# Side-chain changes in a minibinder against a DUF4259 protein

A surface rich in alanine offers a binder little to grip: its side chains are small, and covering them means also accommodating the polar groups nearby. This site on a DUF4259 domain-containing protein from Actinomycetota poses that problem, with alanine, valine and leucine lying among histidine, glutamine and charged residues on a mostly helical face.

Target sequence: MGTWGVGVYDNDGAADWAGGVPSGGLKAIERAIDAVLATEYIDSYDAECALVAADVVARLVSGHGEDSPYCEDIVAWVSTQPGLPSAELVAKGAHAVQRIGGEESELAELRSENASHVSAWRATLADVAERLSA

Starting binder, a helical design of 88 residues: SEKTKEELAEEAKELLLSIIEQLMAPNFGDEDETLAKYYIDEMKELYEILEELDEAEDVEEVKKLIDKAANKIDFVTVILNVAKRQNQ

Structure prediction before any mutation:
């Protein structure tokens, strides 16, 4: 049932999708990001998946990320990856994060319904963007 | 004390102008077409937010414009850093 925090991995959609990252690799990551970029209005599930994907790219760039029991396999997978992600993938990931936090985002609408949570959620988005820019 | 819509909008404009100045990269558009397009489009939108701040009707609209600008600033910062890494 849903959502238990404002972190990248704090919802069922993200937790479920994250489990497929080691087997799907960069292809799955890029596909999730592209799904967000291909639509004018972003449904919350696509946003949740793309945030995990962007977080994985950010870990590849920065070498760190938030702690969660749902990202252990991602951390292990990241440690096996050679080199940095492409500039294009990083730019697309950052673009997706910006879109998810923007006006045509179901997830942004849902998070804004609770004033006490929205600031923390926006800080989560800013952290991903900061790590992408590392 | 509470700020008026006018005070908040003016403070936001001053800060945004300062940040736009920090983000200026005069020859950025000459290097990488994909990155240049992202940069140019986003900087244009930041300038448009300055105009929208002048036209905002209430404090809530100003706050939404501030959030919008913050998202765009974060994105431009990534684009600039990506370009910097490519030139190493």
């Amino acid at each position: 049932m849903g959502t238990w925090g404002v972190g990248v991995y704090d919802n069922d959609g993200a937790a479920d999708w994250a489990g497929g990252v080691p087997s799907g690799g960069l292809k799955a990551i890029e596909r999730a990001i592209d799904a967000v970029l291909a639509t004018e209005y972003i449904d919350s599930y696509d946003a949740e998946c793309a945030l995990v994907a962007a977080d994985v790219v950010a870990r590849l760039v920065s070498g760190h990320g938030e702690d969660s029991p749902y990202c252990e396999d991602i951390v292990a997978w990241v440690s096996t990856q050679p080199g940095l992600p492409s500039a294009e993938l990083v730019a697309k990931g950052a673009h997706a994060v910006q879109r998810i936090g923007g006006e045509e985002s179901e997830l942004a609408e849902l998070r804004s319904e609770n004033a006490s949570h929205v600031s923390a959620w926006r800080a989560t988005l800013a952290d991903v963007a900061e790590r992408l820019s590392a | 004390s509470e700020k008026t819509k006018e005070e908040l909008a003016e403070e936001a404009k001053e800060l945004l102008l300062s940040i736009i100045e920090q983000l200026m990269a005069p020859n950025f558009g000459d290097e990488d077409e994909t990155l240049a397009k992202y940069y140019i489009d986003e900087m244009k939108e930041l300038y448009e937010i300055l105009e929208e701040l002048d036209e905002a009707e209430d404090v809530e609209e100003v706050k939404k414009l501030i959030d919008k600008a913050a998202n765009k600033i974060d994105f431009v910062t990534v684009i600039l850093n990506v370009a910097k890494r490519q030139n190493q």

All structures and outcomes here are computed predictions, with no experimental confirmation. Each trial modifies the current lead, the best design up to that point.

## Trial 1: P26A and D74M

Binder Pro26, in helix 1, has no lasting target contact, while Asp74, in helix 3, grazes target Ala126 and Ala129. When P26A and D74M are introduced, predicted binding improves, and both are kept. Met74 packs against both alanines, Ala26 makes no stable contact, and binder Val78 loses target Leu132. A nonpolar chain plausibly suits the alanines better than a carboxylate, although neither change is isolated.

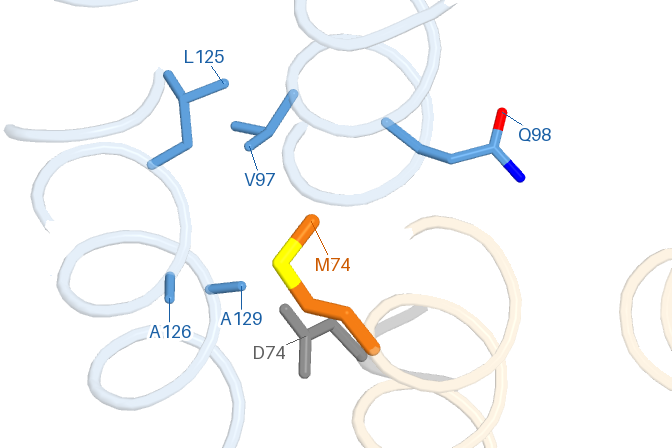
D74M, with the old side chain gray, the new one orange, and target residues including Ala126 and Ala129 blue. Here and below, any dashes link polar atoms that lie close in one sampled model; only those that persist from model to model count as bonds in the text.

## Trial 2: E42P and I79P

Binder Glu42, in helix 2, hydrogen-bonds to target Gln98, and Ile79, in helix 3, rests on target Ala91. Carrying E42P and I79P, the binder has a far weaker predicted interaction than the current lead. No reliable binding mode emerges, probably because proline disrupts helical backbones, and the pair is discarded.

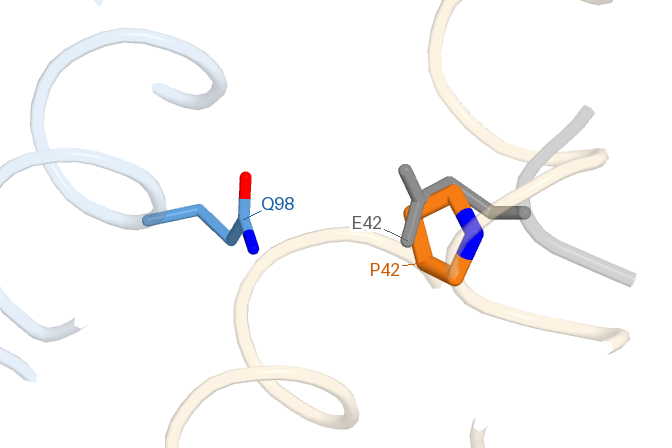
E42P beside target Gln98.

## Trial 3: F75M and R85L

In binder helix 3, Phe75 covers target Ala94, His95 and Gln98, and Arg85 hydrogen-bonds to the target's Ala134 backbone. With F75M and R85L, the modelled association deteriorates sharply, and neither is kept. The binder's placement becomes uncertain. Loss of the aromatic face, the hydrogen bond or both may be responsible.

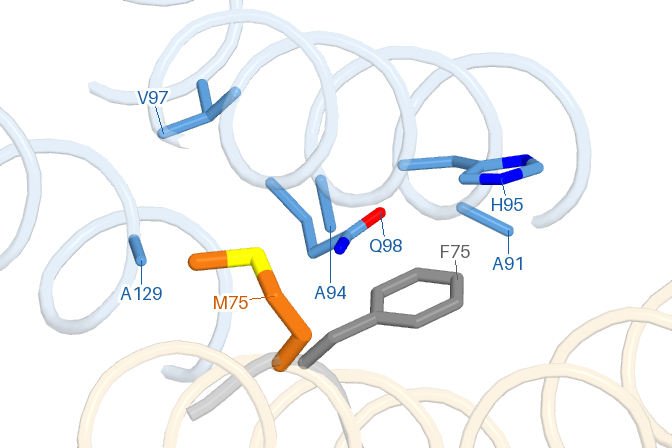
F75M near target Ala94, His95 and Gln98.

## Trial 4: Y38F

Tyr38, in binder helix 2, lies against target Ala91 and His95 and hydrogen-bonds to the latter. When Y38F is introduced, predicted binding weakens, so tyrosine stays. Phe38 preserves the packing but loses the bond, suggesting that the hydroxyl matters. Binder Met74 also trades target Ala126 for Gln98.

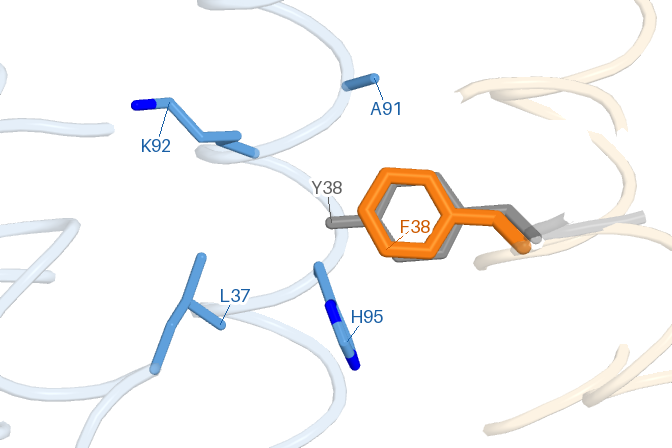
Y38F with target Leu37, Ala91, Lys92 and His95.

## Trial 5: Y38F and N81D

Y38F again removes the hydroxyl that bonds to target His95, while N81D alters a helix 3 residue resting on target Ser133. Carrying both, the binder is predicted to interact far more weakly, and the current lead stands. Phe38 retains only His95, and Asp81 still meets Ser133. The drop exceeds that of Y38F alone, implicating Asp81, whose charge may be poorly accommodated there.

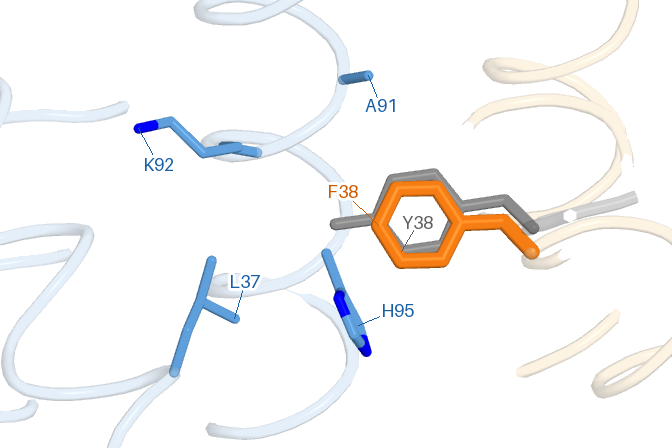
Y38F facing target Ala91, Lys92 and His95.

## Trial 6: N71Q and F75L

Binder Asn71, in helix 3, hydrogen-bonds to the backbone of target Gln98, and Phe75 spans target Ala94, His95 and Gln98. With N71Q and F75L, the computed association worsens greatly, and both are dropped. No dependable complex is found. The longer amide may miss the backbone, and leucine may substitute poorly for a flat ring.

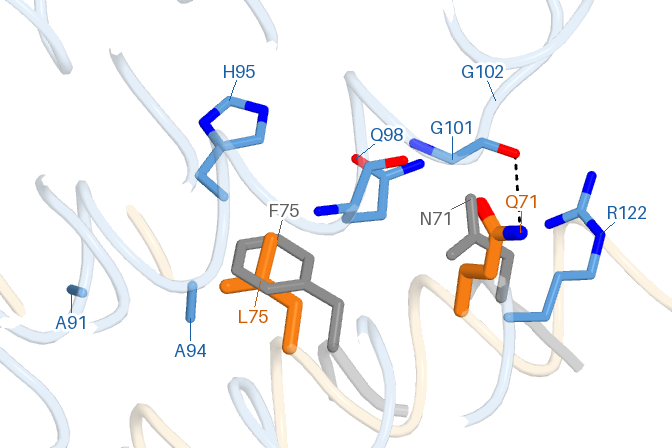
F75L and N71Q among target Ala94, His95, Gln98 and Gly101.

## Trial 7: Y38L and V78A

Binder Tyr38 engages target Ala91 and His95, while Val78, in helix 3, sits on target Ala94, Ala129 and Ser133. When Y38L and V78A are introduced, predicted binding is severely weakened, and the pair is rejected. The binder cannot be placed reliably. Smaller side chains may leave gaps that the target's alanines cannot fill.

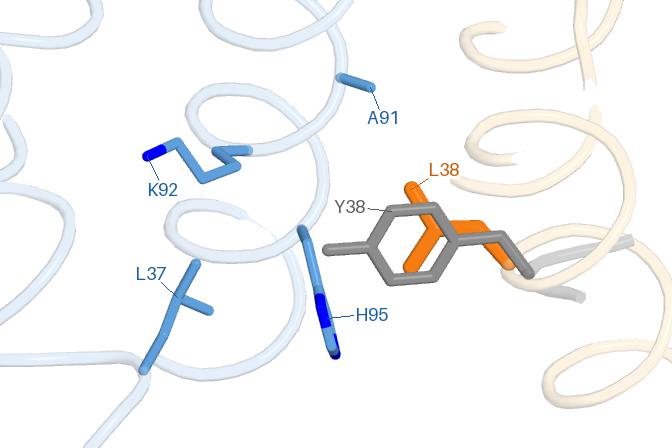
Y38L near target Ala91 and His95.

## Trial 8: K72H

Binder Lys72, in helix 3, only brushes target Gln98. Carrying K72H, the binder forms a stronger predicted interaction and becomes the current lead. His72 hydrogen-bonds to Gln98 as binder Glu42 gives up its own bond, and Met74 gains packing against target Val97 and Gln98. The less flexible histidine may present a better-positioned partner for the glutamine amide.

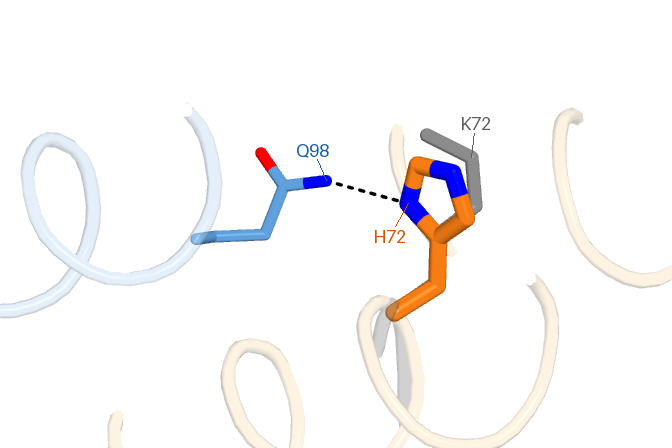
K72H beside target Gln98.

## Trial 9: D67E and V82T

In helix 3 of the current lead, Asp67 has no persistent target contact, and Val82 touches target Ala87. With D67E and V82T, the modelled association seems to hold, and the current lead is retained. Glu67 forms a salt bridge with target Arg122, Thr82 keeps the Ala87 contact, and binder Arg85 bonds to the target's Leu132 backbone. A polar threonine facing alanine could offset these gains.

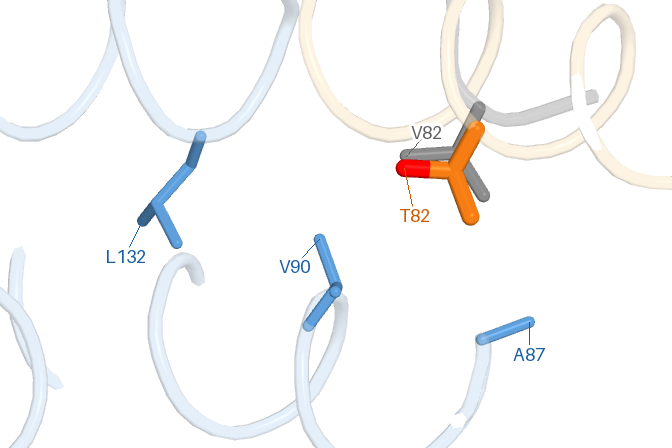
V82T with target Ala87, Val90 and Leu132.

## Trial 10: N71H and H72Q

Binder Asn71 and His72 both hydrogen-bond to target Gln98, and Asn71 also touches target Gly101. When N71H and H72Q are introduced, predicted binding falls steeply, and neither is adopted. No trustworthy arrangement remains to inspect. Both replacements can form hydrogen bonds, so geometry probably matters beyond polarity alone.

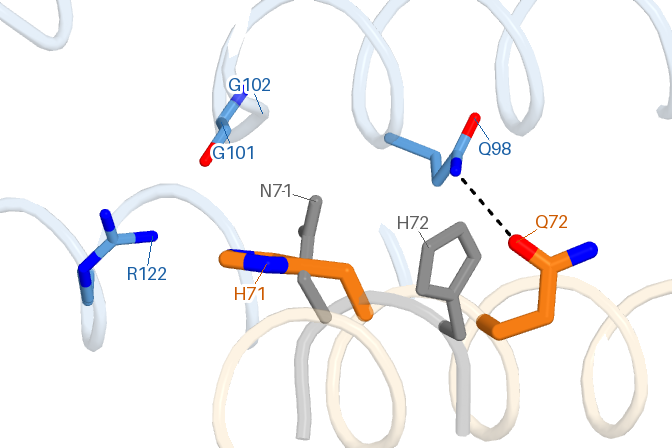
N71H and H72Q around target Gln98, Gly101 and Gly102.

## Trial 11: A26P and Y38D

A26P restores proline at a position without stable target contact, and Y38D replaces the ring lying on target Ala91 and His95. Carrying both, the binder has a weaker predicted interaction and is set aside. Pro26 remains unengaged, and Asp38 scarcely reaches His95. Binder Met74, Val78 and Ile79 lose target Gln98, Ala129 and Ala91, respectively, suggesting that the ring supports neighboring packing, though proline may contribute.

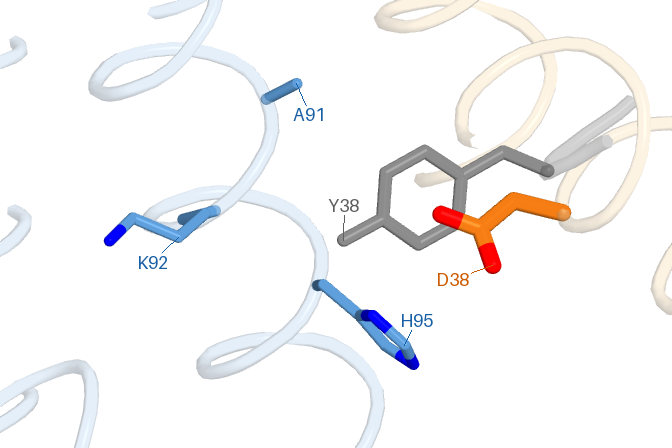
Y38D with target Ala91, Lys92 and His95.

## Trial 12: N81L and R85M

Binder Asn81 rests on target Ser133, while Arg85 now only skims target Val61, Val90, Leu132 and Ala134. With N81L and R85M, the computed association deteriorates markedly, and both are discarded. Leu81 still meets Ser133, Met85 finds no lasting partner, and binder Tyr38 loses target Ala91. The end of the target chain may prefer polar neighbors.

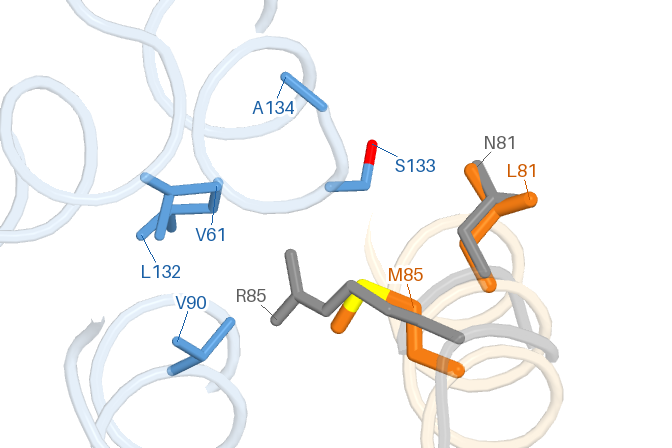
R85M and N81L near target Leu132, Ser133 and Ala134.

## Trial 13: M74S and F75N

Binder Met74 contacts target Val97, Gln98, Ala126 and Ala129, and Phe75 covers target Ala94, His95 and Gln98. When M74S and F75N are introduced, predicted binding is greatly weakened, so the current lead stands. The complex is no longer well defined, plausibly because smaller polar residues remove its hydrophobic center.

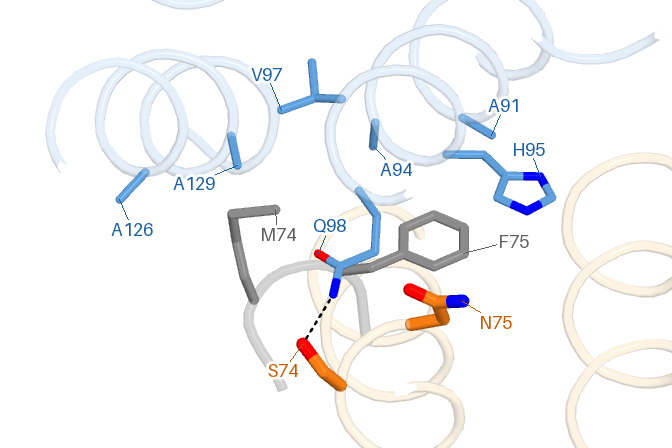
F75N and M74S among target Ala94, His95, Val97, Gln98, Ala126 and Ala129.

## Trial 14: N71Q and N81H

Binder Asn71 packs against target Gln98 and Gly101 and bonds to the Gln98 backbone, while Asn81 touches target Ser133. Carrying N71Q and N81H, the binder is expected to interact more weakly, and neither is kept. His81 maintains the Ser133 contact, but Gln71 retains only Gly101. Losing the backbone bond is a likely cost, although the two changes cannot be separated.

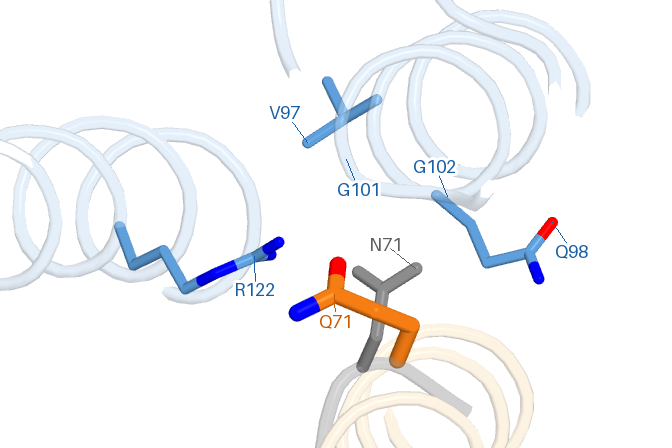
N71Q near target Gln98 and Gly101.

## Trial 15: L35N and I79A

Target Ala91 is lightly touched by binder Leu35, in helix 2, and more fully by Ile79. With L35N and I79A, the modelled association declines sharply, and the pair is dropped. No clear binding mode results. Reduced nonpolar cover over Ala91, or looser packing between binder helices, could explain this.

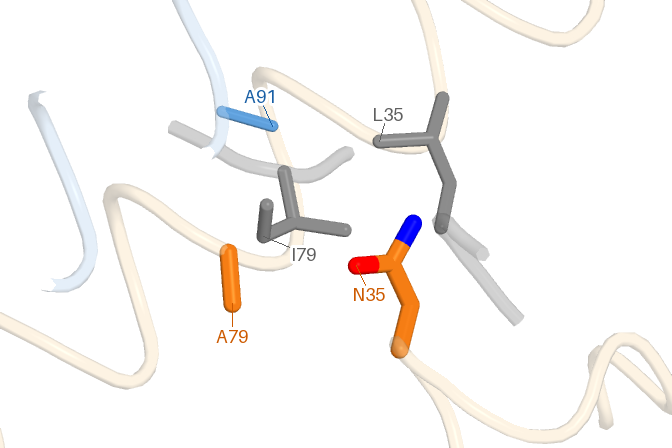
I79A and L35N beside target Ala91.

## Trial 16: I40A and D67E

Neither binder Ile40, in helix 2, nor Asp67 holds a consistent target contact. When I40A and D67E are introduced, predicted binding improves, and both are kept. Ala40 remains unengaged, while Glu67 packs against target Arg122 and forms a salt bridge with it. Glutamate's extra reach may help, but the same bridge brings no net gain alongside V82T, so an indirect effect of I40A remains possible.

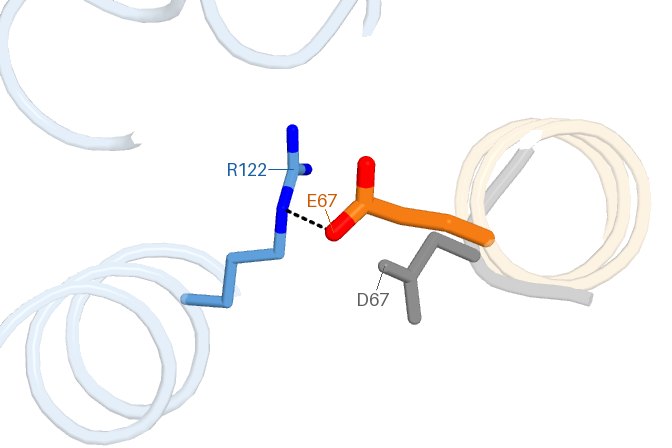
D67E beside target Arg122.

## The final design

The best design carries P26A, I40A, D67E, K72H and D74M. Its interface is modelled with confidence, and its predicted binding is far better than that of the start.

Final sequence: SEKTKEELAEEAKELLLSIIEQLMAANFGDEDETLAKYYADEMKELYEILEELDEAEDVEEVKKLIEKAANHIMFVTVILNVAKRQNQ

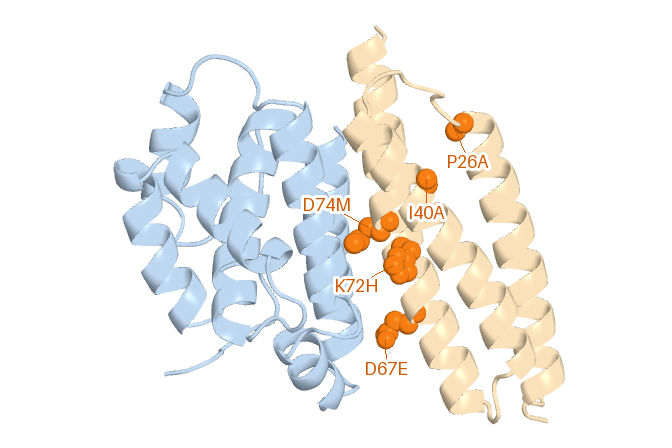
The final complex, with the target pale blue, the binder pale orange and side chains that differ from the start as orange spheres.

## What the predictions favor

The predictions favor a nonpolar face on binder helix 3. Met74, Phe75, Val78 and Ile79 cover the target patch around Ala91, Ala94, Val97, Ala126 and Ala129, and Val82 extends that cover to target Ala87 and Val90.

Around this face, they favor precisely placed polar groups. Single changes support binder Tyr38, which offers target His95 a ring and a hydroxyl, and His72, which bonds to target Gln98. Paired changes point less directly to the short amide of binder Asn71 at the Gln98 backbone, and to Asn81 and Arg85 as hydrogen-bond partners for target Leu132 through Ala134. Binder Glu67 and Lys68 complement the charges of target Arg122 and Glu103, although position 68 is untested.

The predictions disfavor prolines within the contacting helices, smaller or polar residues in the hydrophobic center, loss of the binder's Tyr38 hydroxyl, aspartate at binder position 81, and nonpolar replacements for Asn81 and Arg85 together.